# Fitting an antibody to an acidic loop and its neighbouring helix

A binder to this site on an Actinomycetota reactive intermediate/imine deaminase faces two kinds of chemistry. One is a loop whose acidic side chains need polar partners if they are taken out of water. The other is a nearby helix that mixes charged, polar and nonpolar groups. The structures and outcomes that follow are all computed, and none is measured.

Target sequence: MAGPYSVVREAGDLVFVSGQLPIDPETGATPEGIEAQTLVALRNLEAAVISAGLTKDDIVKTTVFMTDFAEFPAMNAAYAGFFGEPYPARSAMEVGALAAGAAIEIEAIARRS

Starting antibody Fv: VH: QVQLQESGPGLVKPSETLSLTCTVSGFSISDHGWHWVRQAPGKGLEWLGVIRNAELTKYNTPFTSRLTISVDTSKNQFSLKLSSVTAADTAVYYCARTDLWAFAHWGQGTLVTVSS VL: EIVLTQSPDFQSVTPKEKVTITCRASQSVEYYMHWYQQKPDQSPKLLIKHVRVLESGIPSRFSGSGSGTDFTLTINSLEAEDAATYYCQQMYLGQNTFGQGTKLEIK

Co-folded model of the target and the binder:
């Protein structure tokens, strides 16, 4: 059952994407480890933007929520491998907890050109 | 370019185990999700299960007690074992890979008939 | 279990007609909806991914729309080669199901 939010919401040229958890749609599982979780969250984010007719290159802003900043270098390595230059603008922050016991959640803003 | 090819016996007796192998070329089986899908004659497509990153499996609920999907990374192959088969298991069996959660790559399919 | 129900089951169509096939999910699948074309004795072929994105090499006469529980595949000007069976498929939260199929035949 979906919650009271849009996964994708358009406003003019901007496309807002709700925070994506690292739950793999193929298996229903959250993988072990921050690198794997980062990639799944980013792939879920990509699926959302392409459903709106965009590509990951149209993402202009991300916000990264993590439960443990000690893992930031490993997250950042996976993140860097997913995007190409120019990278989206990014905020990253440590939070107390995320849904479903996730270590990471990523939201985005994309722009339709 | 990834390519998938199913192989295995085309005839299996009732109550025995159906065993198929999918040979993958052009891509490492240690990455992505690798699926089995079947289609009974004249019927629709039915998803059986997946193995992801050579480790994590998920099976369609009706098959959880009879289905095993496994991988042999040295041969770049993944396999299906379906135990205790009946005539209802007669179908064309496809192996497939997903790209970003969609079945972009399919094998040719192999017909398996369950008959005495 | 998420059940996908397609409509119609079968349609006899004339070339150049606009054809619409619907797929209804028993609960929301958000945007994890895909469409496949299958011709006799062939493997399924990915047609549209993530509701509306045409797979490489698929003609622009095909389009997709919808979200949540209600999805549509449209063939804007049918060609004879489009006679096939069409399946919707969802992959949401570890569940993976296909619709029952829609067969299109040329009159």
């Amino acid at each position: 059952m979906a919650g009271p939010y849009s996964v994708v919401r358009e406003a003019g040229d901007l496309v807002f994407v709700s925070g994506q958890l690292p739950i793999d749609p193929e298996t229903g599982a959250t993988p072990e480890g921050i690198e794997a979780q980062t990639l799944v969250a980013l792939r879920n984010l990509e699926a959302a933007v392409i459903s709106a007719g965009l590509t990951k290159d149209d993402i202009v802003k991300t916000t990264v929520f993590m439960t443990d900043f000690a893992e930031f270098p490993a997250m950042n390595a996976a993140y860097a491998g997913f995007f190409g230059e120019p990278y989206p603008a990014r905020s990253a922050m440590e939070v107390g907890a995320l849904a479903a016991g996730a270590a990471i959640e990523i939201e985005a803003i994309a722009r339709r050109s | 370019q990834v390519q998938l090819q199913e192989s295995g016996p085309g005839l299996v007796k009732p109550s025995e185990t159906l065993s198929l192998t999918c040979t993958v070329s052009g891509f490492s089986i240690s990455d992505h999700g690798w699926h089995w899908v079947r289609q009974a004659p004249g019927k629709g497509l039915e998803w059986l299960g997946v193995i992801r990153n050579a480790e994590l499996t998920k099976y369609n609920t009706p098959f959880t007690s009879r289905l095993t999907i496994s991988v042999d990374t040295s041969k770049n192959q993944f396999s299906l074992k379906l135990s205790s088969v009946t005539a209802a298991d007669t179908a064309v069996y496809y192996c497939a890979r997903t790209d970003l959660w969609a079945f972009a790559h399919w094998g040719q399919g192999t017909l398996v008939t369950v008959s005495s | 279990e998420i059940v996908l129900t397609q409509s119609p089951d079968f349609q006899s169509v004339t070339p150049k007609e606009k054809v619409t096939i619907t797929c209804r999910a028993s609960q929301s699948v958000e945007y994890y909806m895909h469409w496949y074309q299958q011709k006799p004795d062939q493997s399924p072929k990915l047609l549209i991914k993530h509701v509306r994105v045409l797979e490489s090499g698929i003609p622009s006469r095909f389009s997709g729309s919808g979200s949540g529980t209600d999805f549509t595949l449209t063939i804007n000007s049918l060609e004879a080669e489009d006679a096939a069976t069409y399946y919707c498929q969802q992959m949401y939260l570890g569940q993976n199901t296909f619709g029952q199929g829609t067969k299109l035949e040329i009159k």

Numbering runs sequentially along each chain. Every variant is made from the running best and compared with it, beginning with the starting design.

## CDR-H3 and the light-chain loops

Problem. How does heavy-chain Leu100Glu, in CDR-H3, fare?

Solution. It scores below the starting design. Leucine rests against Arg43, Glu46 and Ala47 of the target helix, whereas glutamate finds no lasting partner. The mutation probably sacrifices nonpolar contact while bringing a negative charge near target Glu46.

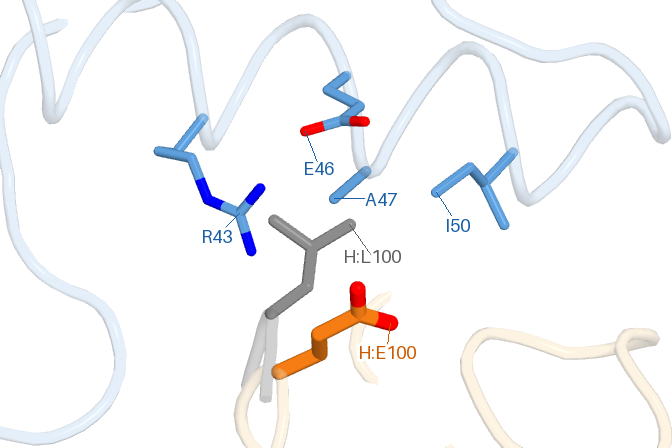
Heavy-chain Leu100Glu is shown with the old side chain gray, the new one orange, and target Arg43, Glu46, Ala47 and Ile50 blue. These views use one predicted model apiece and draw its polar contacts as dashes; the description keeps to bonds found in a majority of the models.

Problem. What follows from heavy-chain Thr98Lys + light-chain Tyr31Asn + light-chain His50Arg?

Solution. The variant is far inferior by the score and cannot be placed reliably on the target. Beforehand, Thr98 hydrogen-bonds to target Glu26, Tyr31 covers target Val7, Val8 and Ser51, and His50 lies along the helix. Long cationic side chains may fit poorly here, but no single mutation can be blamed.

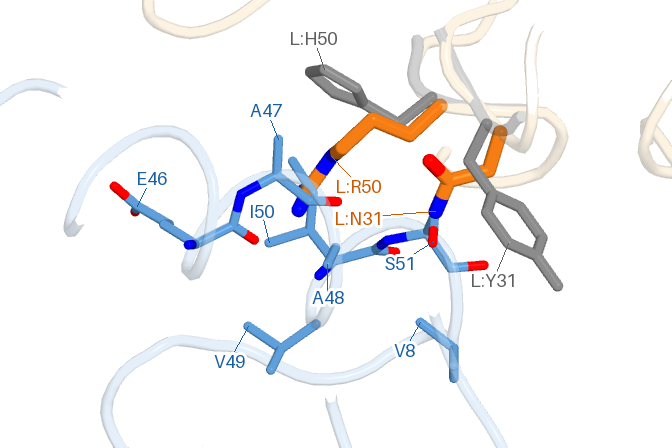
Light-chain His50Arg + Tyr31Asn is laid onto the earlier pose near target Val8, Ala47, Ile50 and Ser51.

Problem. What is the effect of heavy-chain Trp101Val + light-chain Arg52Tyr + light-chain Gly94Ser?

Solution. It scores far below the running best, with no dependable model of the complex. Originally, Trp101 spans target Asp24, Pro25, Glu26 and Arg43, Arg52 meets target Ser51 and Ala52, and Gly94 shares a backbone hydrogen bond with target Pro25. Losing the broad aromatic ring is one plausible cause among several.

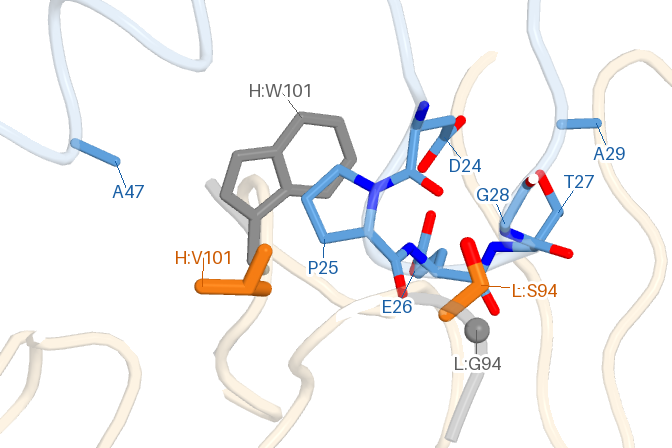
Heavy-chain Trp101Val + light-chain Gly94Ser is superimposed on the earlier pose beside target Asp24 through Ala29 and Ala47.

Problem. How does light-chain Met91Asn, in CDR-L3, compare?

Solution. This variant is far inferior by the score, and its position on the target is uncertain. Methionine lies against target Glu26. Asparagine is shorter and polar, so the result suggests that this position needs nonpolar bulk, even beside an acid.

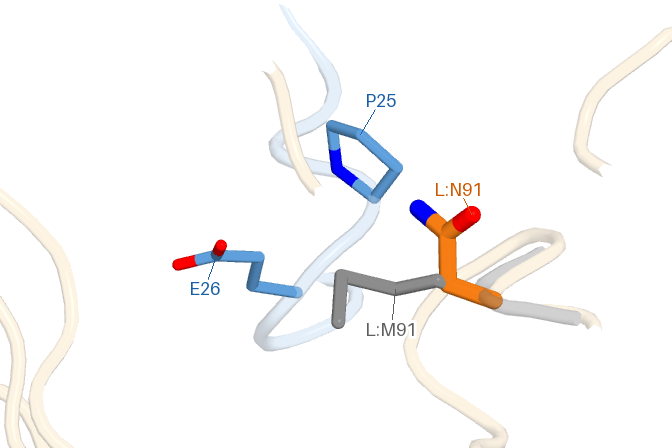
Light-chain Met91Asn appears with target Pro25 and Glu26.

Problem. What does heavy-chain Trp101Tyr do in CDR-H3?

Solution. It scores far above the starting design and becomes the running best. Tyrosine keeps the contacts with target Pro25, Glu26 and Arg43, gives up Asp24, reaches Ala47 and hydrogen-bonds to Asn44. A smaller ring tipped with a hydroxyl seems well suited to bridging loop and helix while satisfying a polar group.

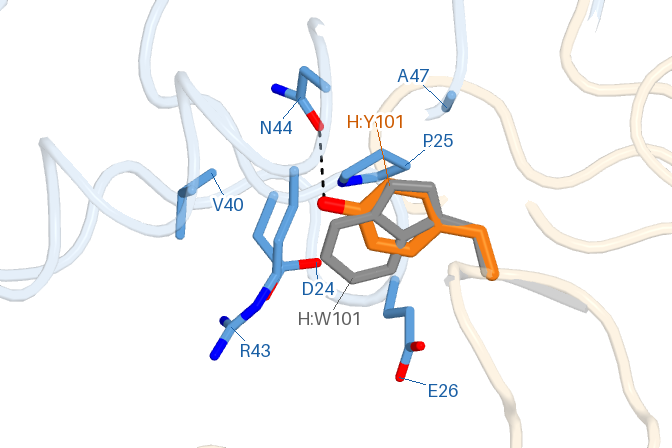
Heavy-chain Trp101Tyr sits among target Asp24, Pro25, Glu26, Arg43, Asn44 and Ala47.

Problem. Does light-chain Ser28Thr, in CDR-L1, change the standing?

Solution. The score is essentially unchanged, and the mutation is not kept. Serine only grazes target Ala2, while threonine, with its extra methyl group, makes fuller contact. That peripheral gain apparently counts for little.

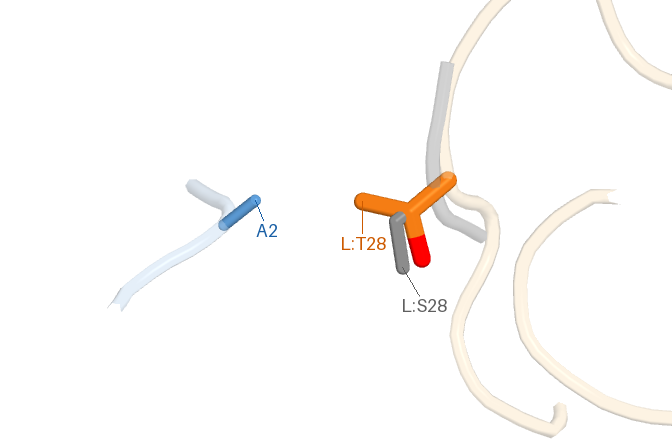
Light-chain Ser28Thr is drawn beside target Ala2.

## Around the acidic loop and along the helix

Problem. Where does heavy-chain His35Arg + heavy-chain Arg52Asp + light-chain Arg52Tyr stand?

Solution. It scores far below the running best. Arg35 replaces a hydrogen bond to target Glu26 with a salt bridge, but heavy-chain Thr98 and Tyr101 lose hold of that glutamate. Asp52 forfeits the salt bridge to target Asp24, and light-chain Tyr52 still touches target Ser51 without bonding to its backbone. Reversing a charge beside the acidic loop is a likely cost, though it is not isolated.

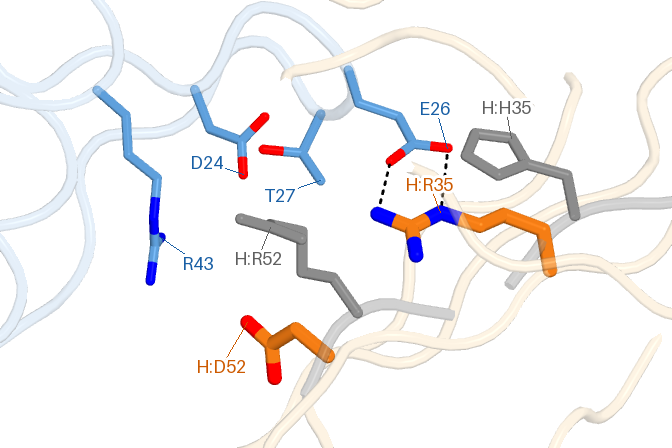
Heavy-chain Arg52Asp + His35Arg is shown with target Asp24, Glu26, Thr27 and Arg43.

Problem. What comes of light-chain His50Trp, in CDR-L2?

Solution. The variant is inferior by the score. Both rings contact target Ala47, Ile50 and Ser51, but with tryptophan present, heavy-chain Tyr101 no longer nestles against target Asn44 and Ala47. The larger ring may disturb its neighbour's fit.

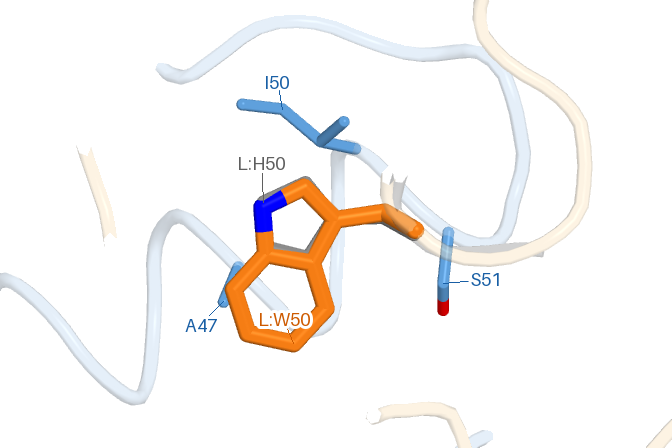
Light-chain His50Trp faces target Ala47, Ile50 and Ser51.

Problem. How does heavy-chain Arg52Lys + light-chain Met91Ile fare?

Solution. The pair is superior by the score, and both mutations enter the running best. Arginine at this stage forms a salt bridge with target Asp24 and sits near the like-charged target Arg43. Lysine pairs with Asp24 and Glu26 without that close approach, although heavy-chain His35 loses its hydrogen bond to Glu26. Isoleucine preserves methionine's contacts with target Pro25 and Glu26. Better charge placement is a reasonable inference, but either mutation could contribute.

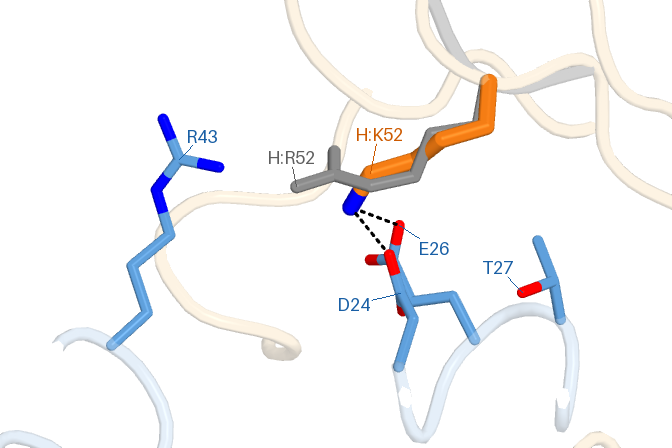
Heavy-chain Arg52Lys is drawn with target Asp24, Glu26, Thr27 and Arg43.

## The rim of the interface

Problem. What is the effect of light-chain Tyr92Leu + Leu93Gly, in CDR-L3?

Solution. This pair scores below the running best. Both positions brush target Pro25 before and after, and position 93 loses a faint contact with target Ile23. Such small changes do not explain the result, though glycine might loosen the antibody loop.

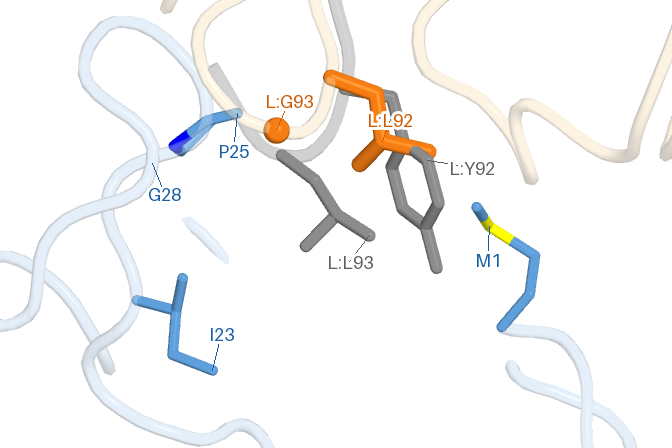
Light-chain Tyr92Leu + Leu93Gly appears near target Met1, Ile23, Pro25 and Gly28.

Problem. How does heavy-chain His32Ser + heavy-chain Asn53Val + light-chain Tyr31Ile compare?

Solution. It scores about level with the running best and is not adopted. Neither heavy-chain position engages the target steadily, before or after. Light-chain residue 31 keeps target Ser51 and trades Val7 and Val8 for Ala47 and Ala48, perhaps exchanging one nonpolar patch for a comparable one.

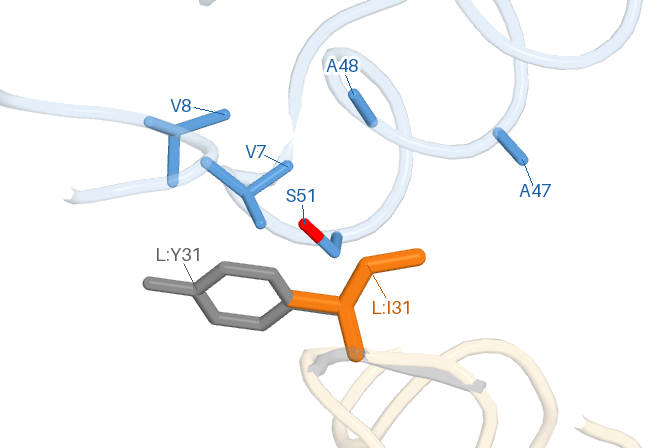
Light-chain Tyr31Ile is shown among target Val7, Val8, Ala47, Ala48 and Ser51.

Problem. What follows from heavy-chain Lys58Gln + light-chain Tyr32Trp, in CDR-H2 and CDR-L1?

Solution. By the score, the variant is far inferior. Glutamine stays against target Thr27 and adds a hydrogen bond to its backbone, while tryptophan extends from target Pro25 to Asn44 and Ala47. Meanwhile, heavy-chain Leu56 and Thr98 lose close packing with the acidic loop. The added contacts may come at the expense of the existing fit.

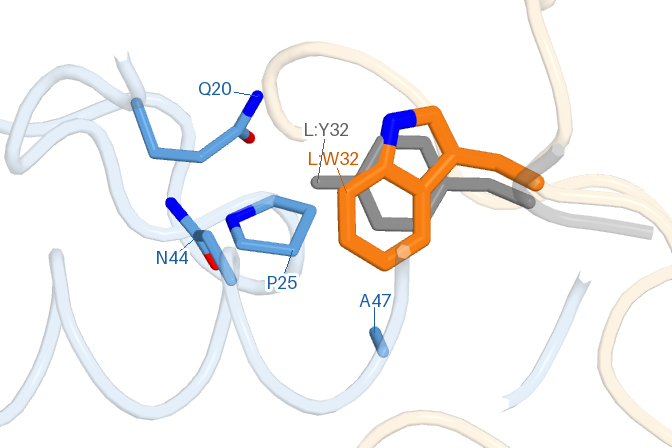
Light-chain Tyr32Trp is drawn with target Gln20, Pro25, Asn44 and Ala47.

Problem. Where does light-chain Tyr32Trp + Leu93Gly stand?

Solution. It scores far below the running best. Tryptophan keeps target Pro25 and adds Ala47, while glycine drops the slight contact with target Ile23. Suspicion falls on tryptophan's bulk in this setting, since the previous variant shares it, but Leu93Gly also appears in an earlier loss.

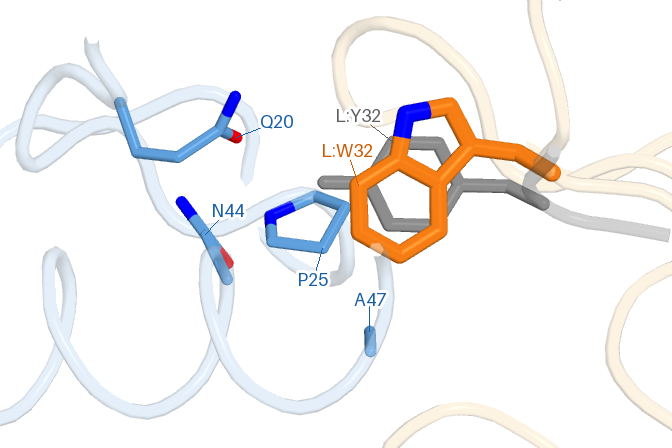
Target Gln20, Pro25, Asn44 and Ala47 accompany light-chain Tyr32Trp.

## The helix face and the pocket around target Glu26

Problem. What does heavy-chain Leu100Phe do?

Solution. Phenylalanine is inferior to leucine by the score. It keeps target Glu46 but trades Arg43 and Ala47 for Ile50, and light-chain contacts with target Val8 and Ser51 slip. A branched aliphatic side chain seems to fit this stretch of helix better than a rigid ring.

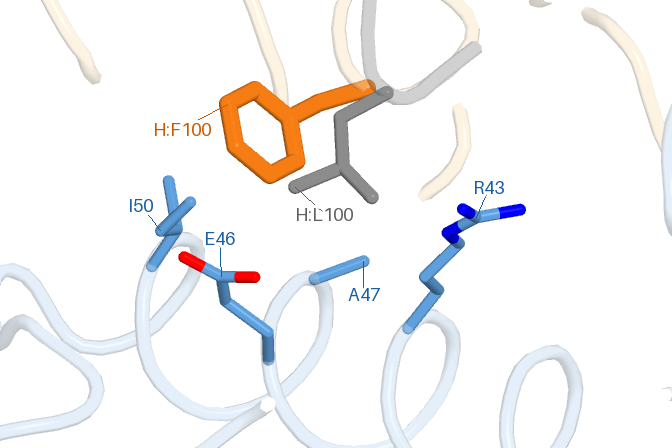
Heavy-chain Leu100Phe lies beside target Arg43, Glu46, Ala47 and Ile50.

Problem. What comes of heavy-chain Lys58Gln + heavy-chain Thr98Ser + light-chain Val53Gly?

Solution. The variant scores above the running best and replaces it. Glutamine maintains contact with target Thr27. Serine keeps the hydrogen bond to target Glu26 with less packing, and heavy-chain His35 regains its own bond there. Glycine largely withdraws from target Ile50, which light-chain framework residue Lys49 now meets. Smaller side chains may let the surfaces settle together, but credit belongs to the set.

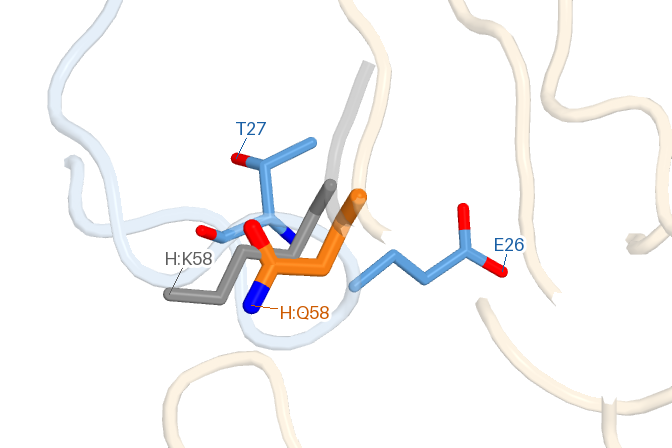
Heavy-chain Lys58Gln appears with target Glu26 and Thr27.

Problem. How does light-chain Tyr32Trp + Ile91Met + Leu93Ile fare?

Solution. It roughly ties with the running best, which stays in place. Tryptophan again reaches target Asn44 and Ala47, methionine retains target Glu26 but loses Pro25, and residue 93 remains marginal. Tryptophan at 32 is therefore not always accompanied by a loss. Flexible methionine or the newly adopted mutations may make room for it.

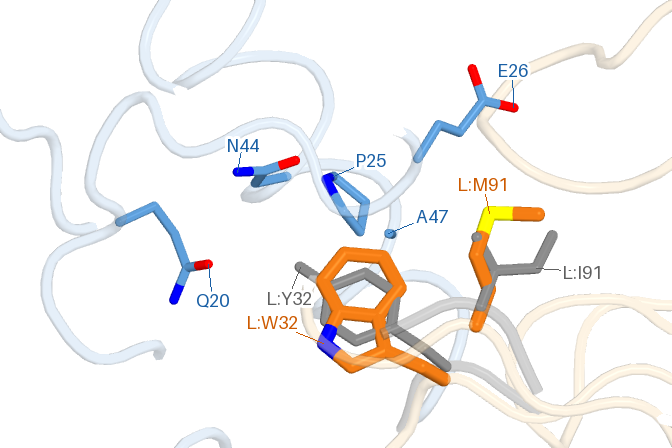
Light-chain Tyr32Trp + Ile91Met is shown with target Gln20, Pro25, Glu26, Asn44 and Ala47.

Problem. What is the effect of heavy-chain Lys52His + Tyr101Arg?

Solution. The pair is far inferior by the score and yields no trustworthy binding arrangement. It removes both the lysine that pairs with target Asp24 and Glu26 and the tyrosine that bonds to target Asn44. Mostly neutral histidine is probably a poor substitute for lysine, and the new arginine may be repelled by target Arg43.

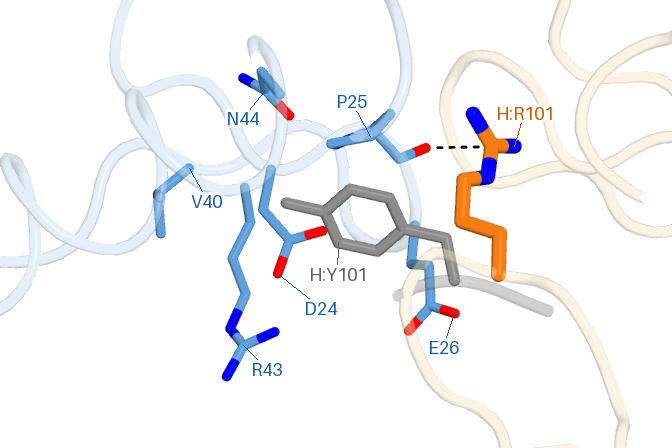
Heavy-chain Tyr101Arg is drawn among target Asp24, Pro25, Glu26, Val40, Arg43 and Asn44.

Problem. How does light-chain Arg52Tyr + Tyr92Gly + Leu93Phe compare?

Solution. It scores below the running best. Arg52, although near target Arg112, forms a salt bridge with target Glu10 and lies against Ser51, Ala52 and Gly53. Tyrosine loses the bridge and the Ala52 contact, while residues 92 and 93 still only skim the target. The missing charge pair may matter, but so may the CDR-L3 changes.

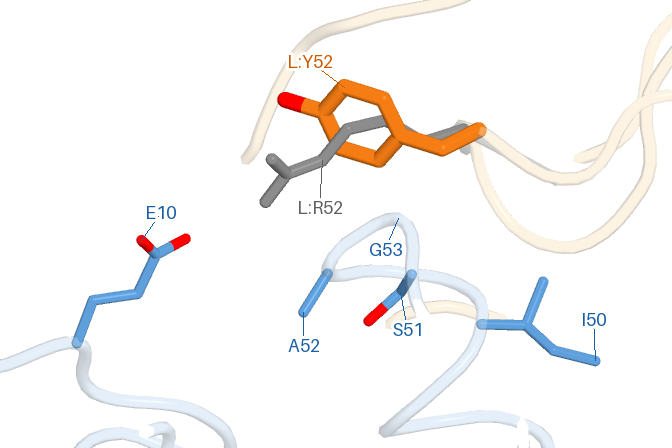
Light-chain Arg52Tyr appears beside target Glu10, Ile50, Ser51, Ala52 and Gly53.

## The interface as a whole

The overall best design scores far above the start and has a confidently predicted interface. It carries heavy-chain Arg52Lys + Lys58Gln + Thr98Ser + Trp101Tyr and light-chain Val53Gly + Met91Ile.

Final sequence: VH: QVQLQESGPGLVKPSETLSLTCTVSGFSISDHGWHWVRQAPGKGLEWLGVIKNAELTQYNTPFTSRLTISVDTSKNQFSLKLSSVTAADTAVYYCARSDLYAFAHWGQGTLVTVSS VL: EIVLTQSPDFQSVTPKEKVTITCRASQSVEYYMHWYQQKPDQSPKLLIKHVRGLESGIPSRFSGSGSGTDFTLTINSLEAEDAATYYCQQIYLGQNTFGQGTKLEIK

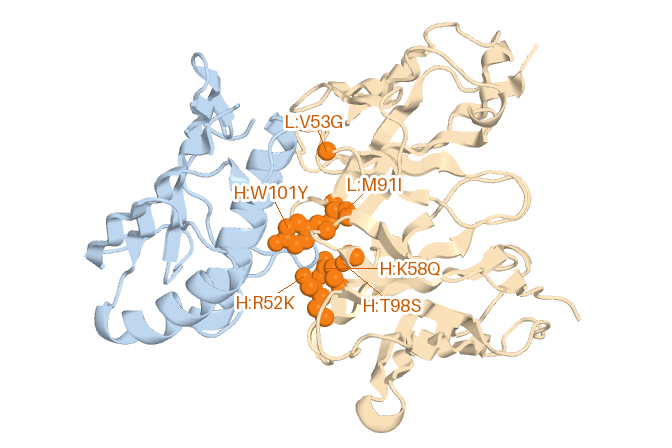
The whole final complex shows the target in pale blue and the binder in pale orange, with side chains that differ from the start as orange spheres.

At the acidic loop, the predictions favor a cation supported by neutral hydrogen-bond donors. Heavy-chain Lys52 pairs with target Asp24 and Glu26, while heavy-chain His35 and Ser98 bond to Glu26. The light chain supplies a nonpolar side chain at 91, with Tyr32 and the Gly94 backbone meeting target Pro25.

Between loop and helix, the clearest preference is tyrosine at heavy-chain 101, the only gain traced to a single mutation. Along the helix and beyond it, the predictions favor leucine at heavy-chain 100, the compact light-chain His50 and, less certainly, light-chain Arg52 facing target Glu10.

They disfavor glutamate or phenylalanine at heavy-chain 100, asparagine at light-chain 91 and tryptophan at light-chain 50. Combined mutations also caution against removing the positive charge at heavy-chain 52 or the ring at heavy-chain 101, and tryptophan at light-chain 32 appears to depend on its surroundings. Predicted binding here seems to benefit more from well-placed polar groups and side chains of fitting size than from added bulk.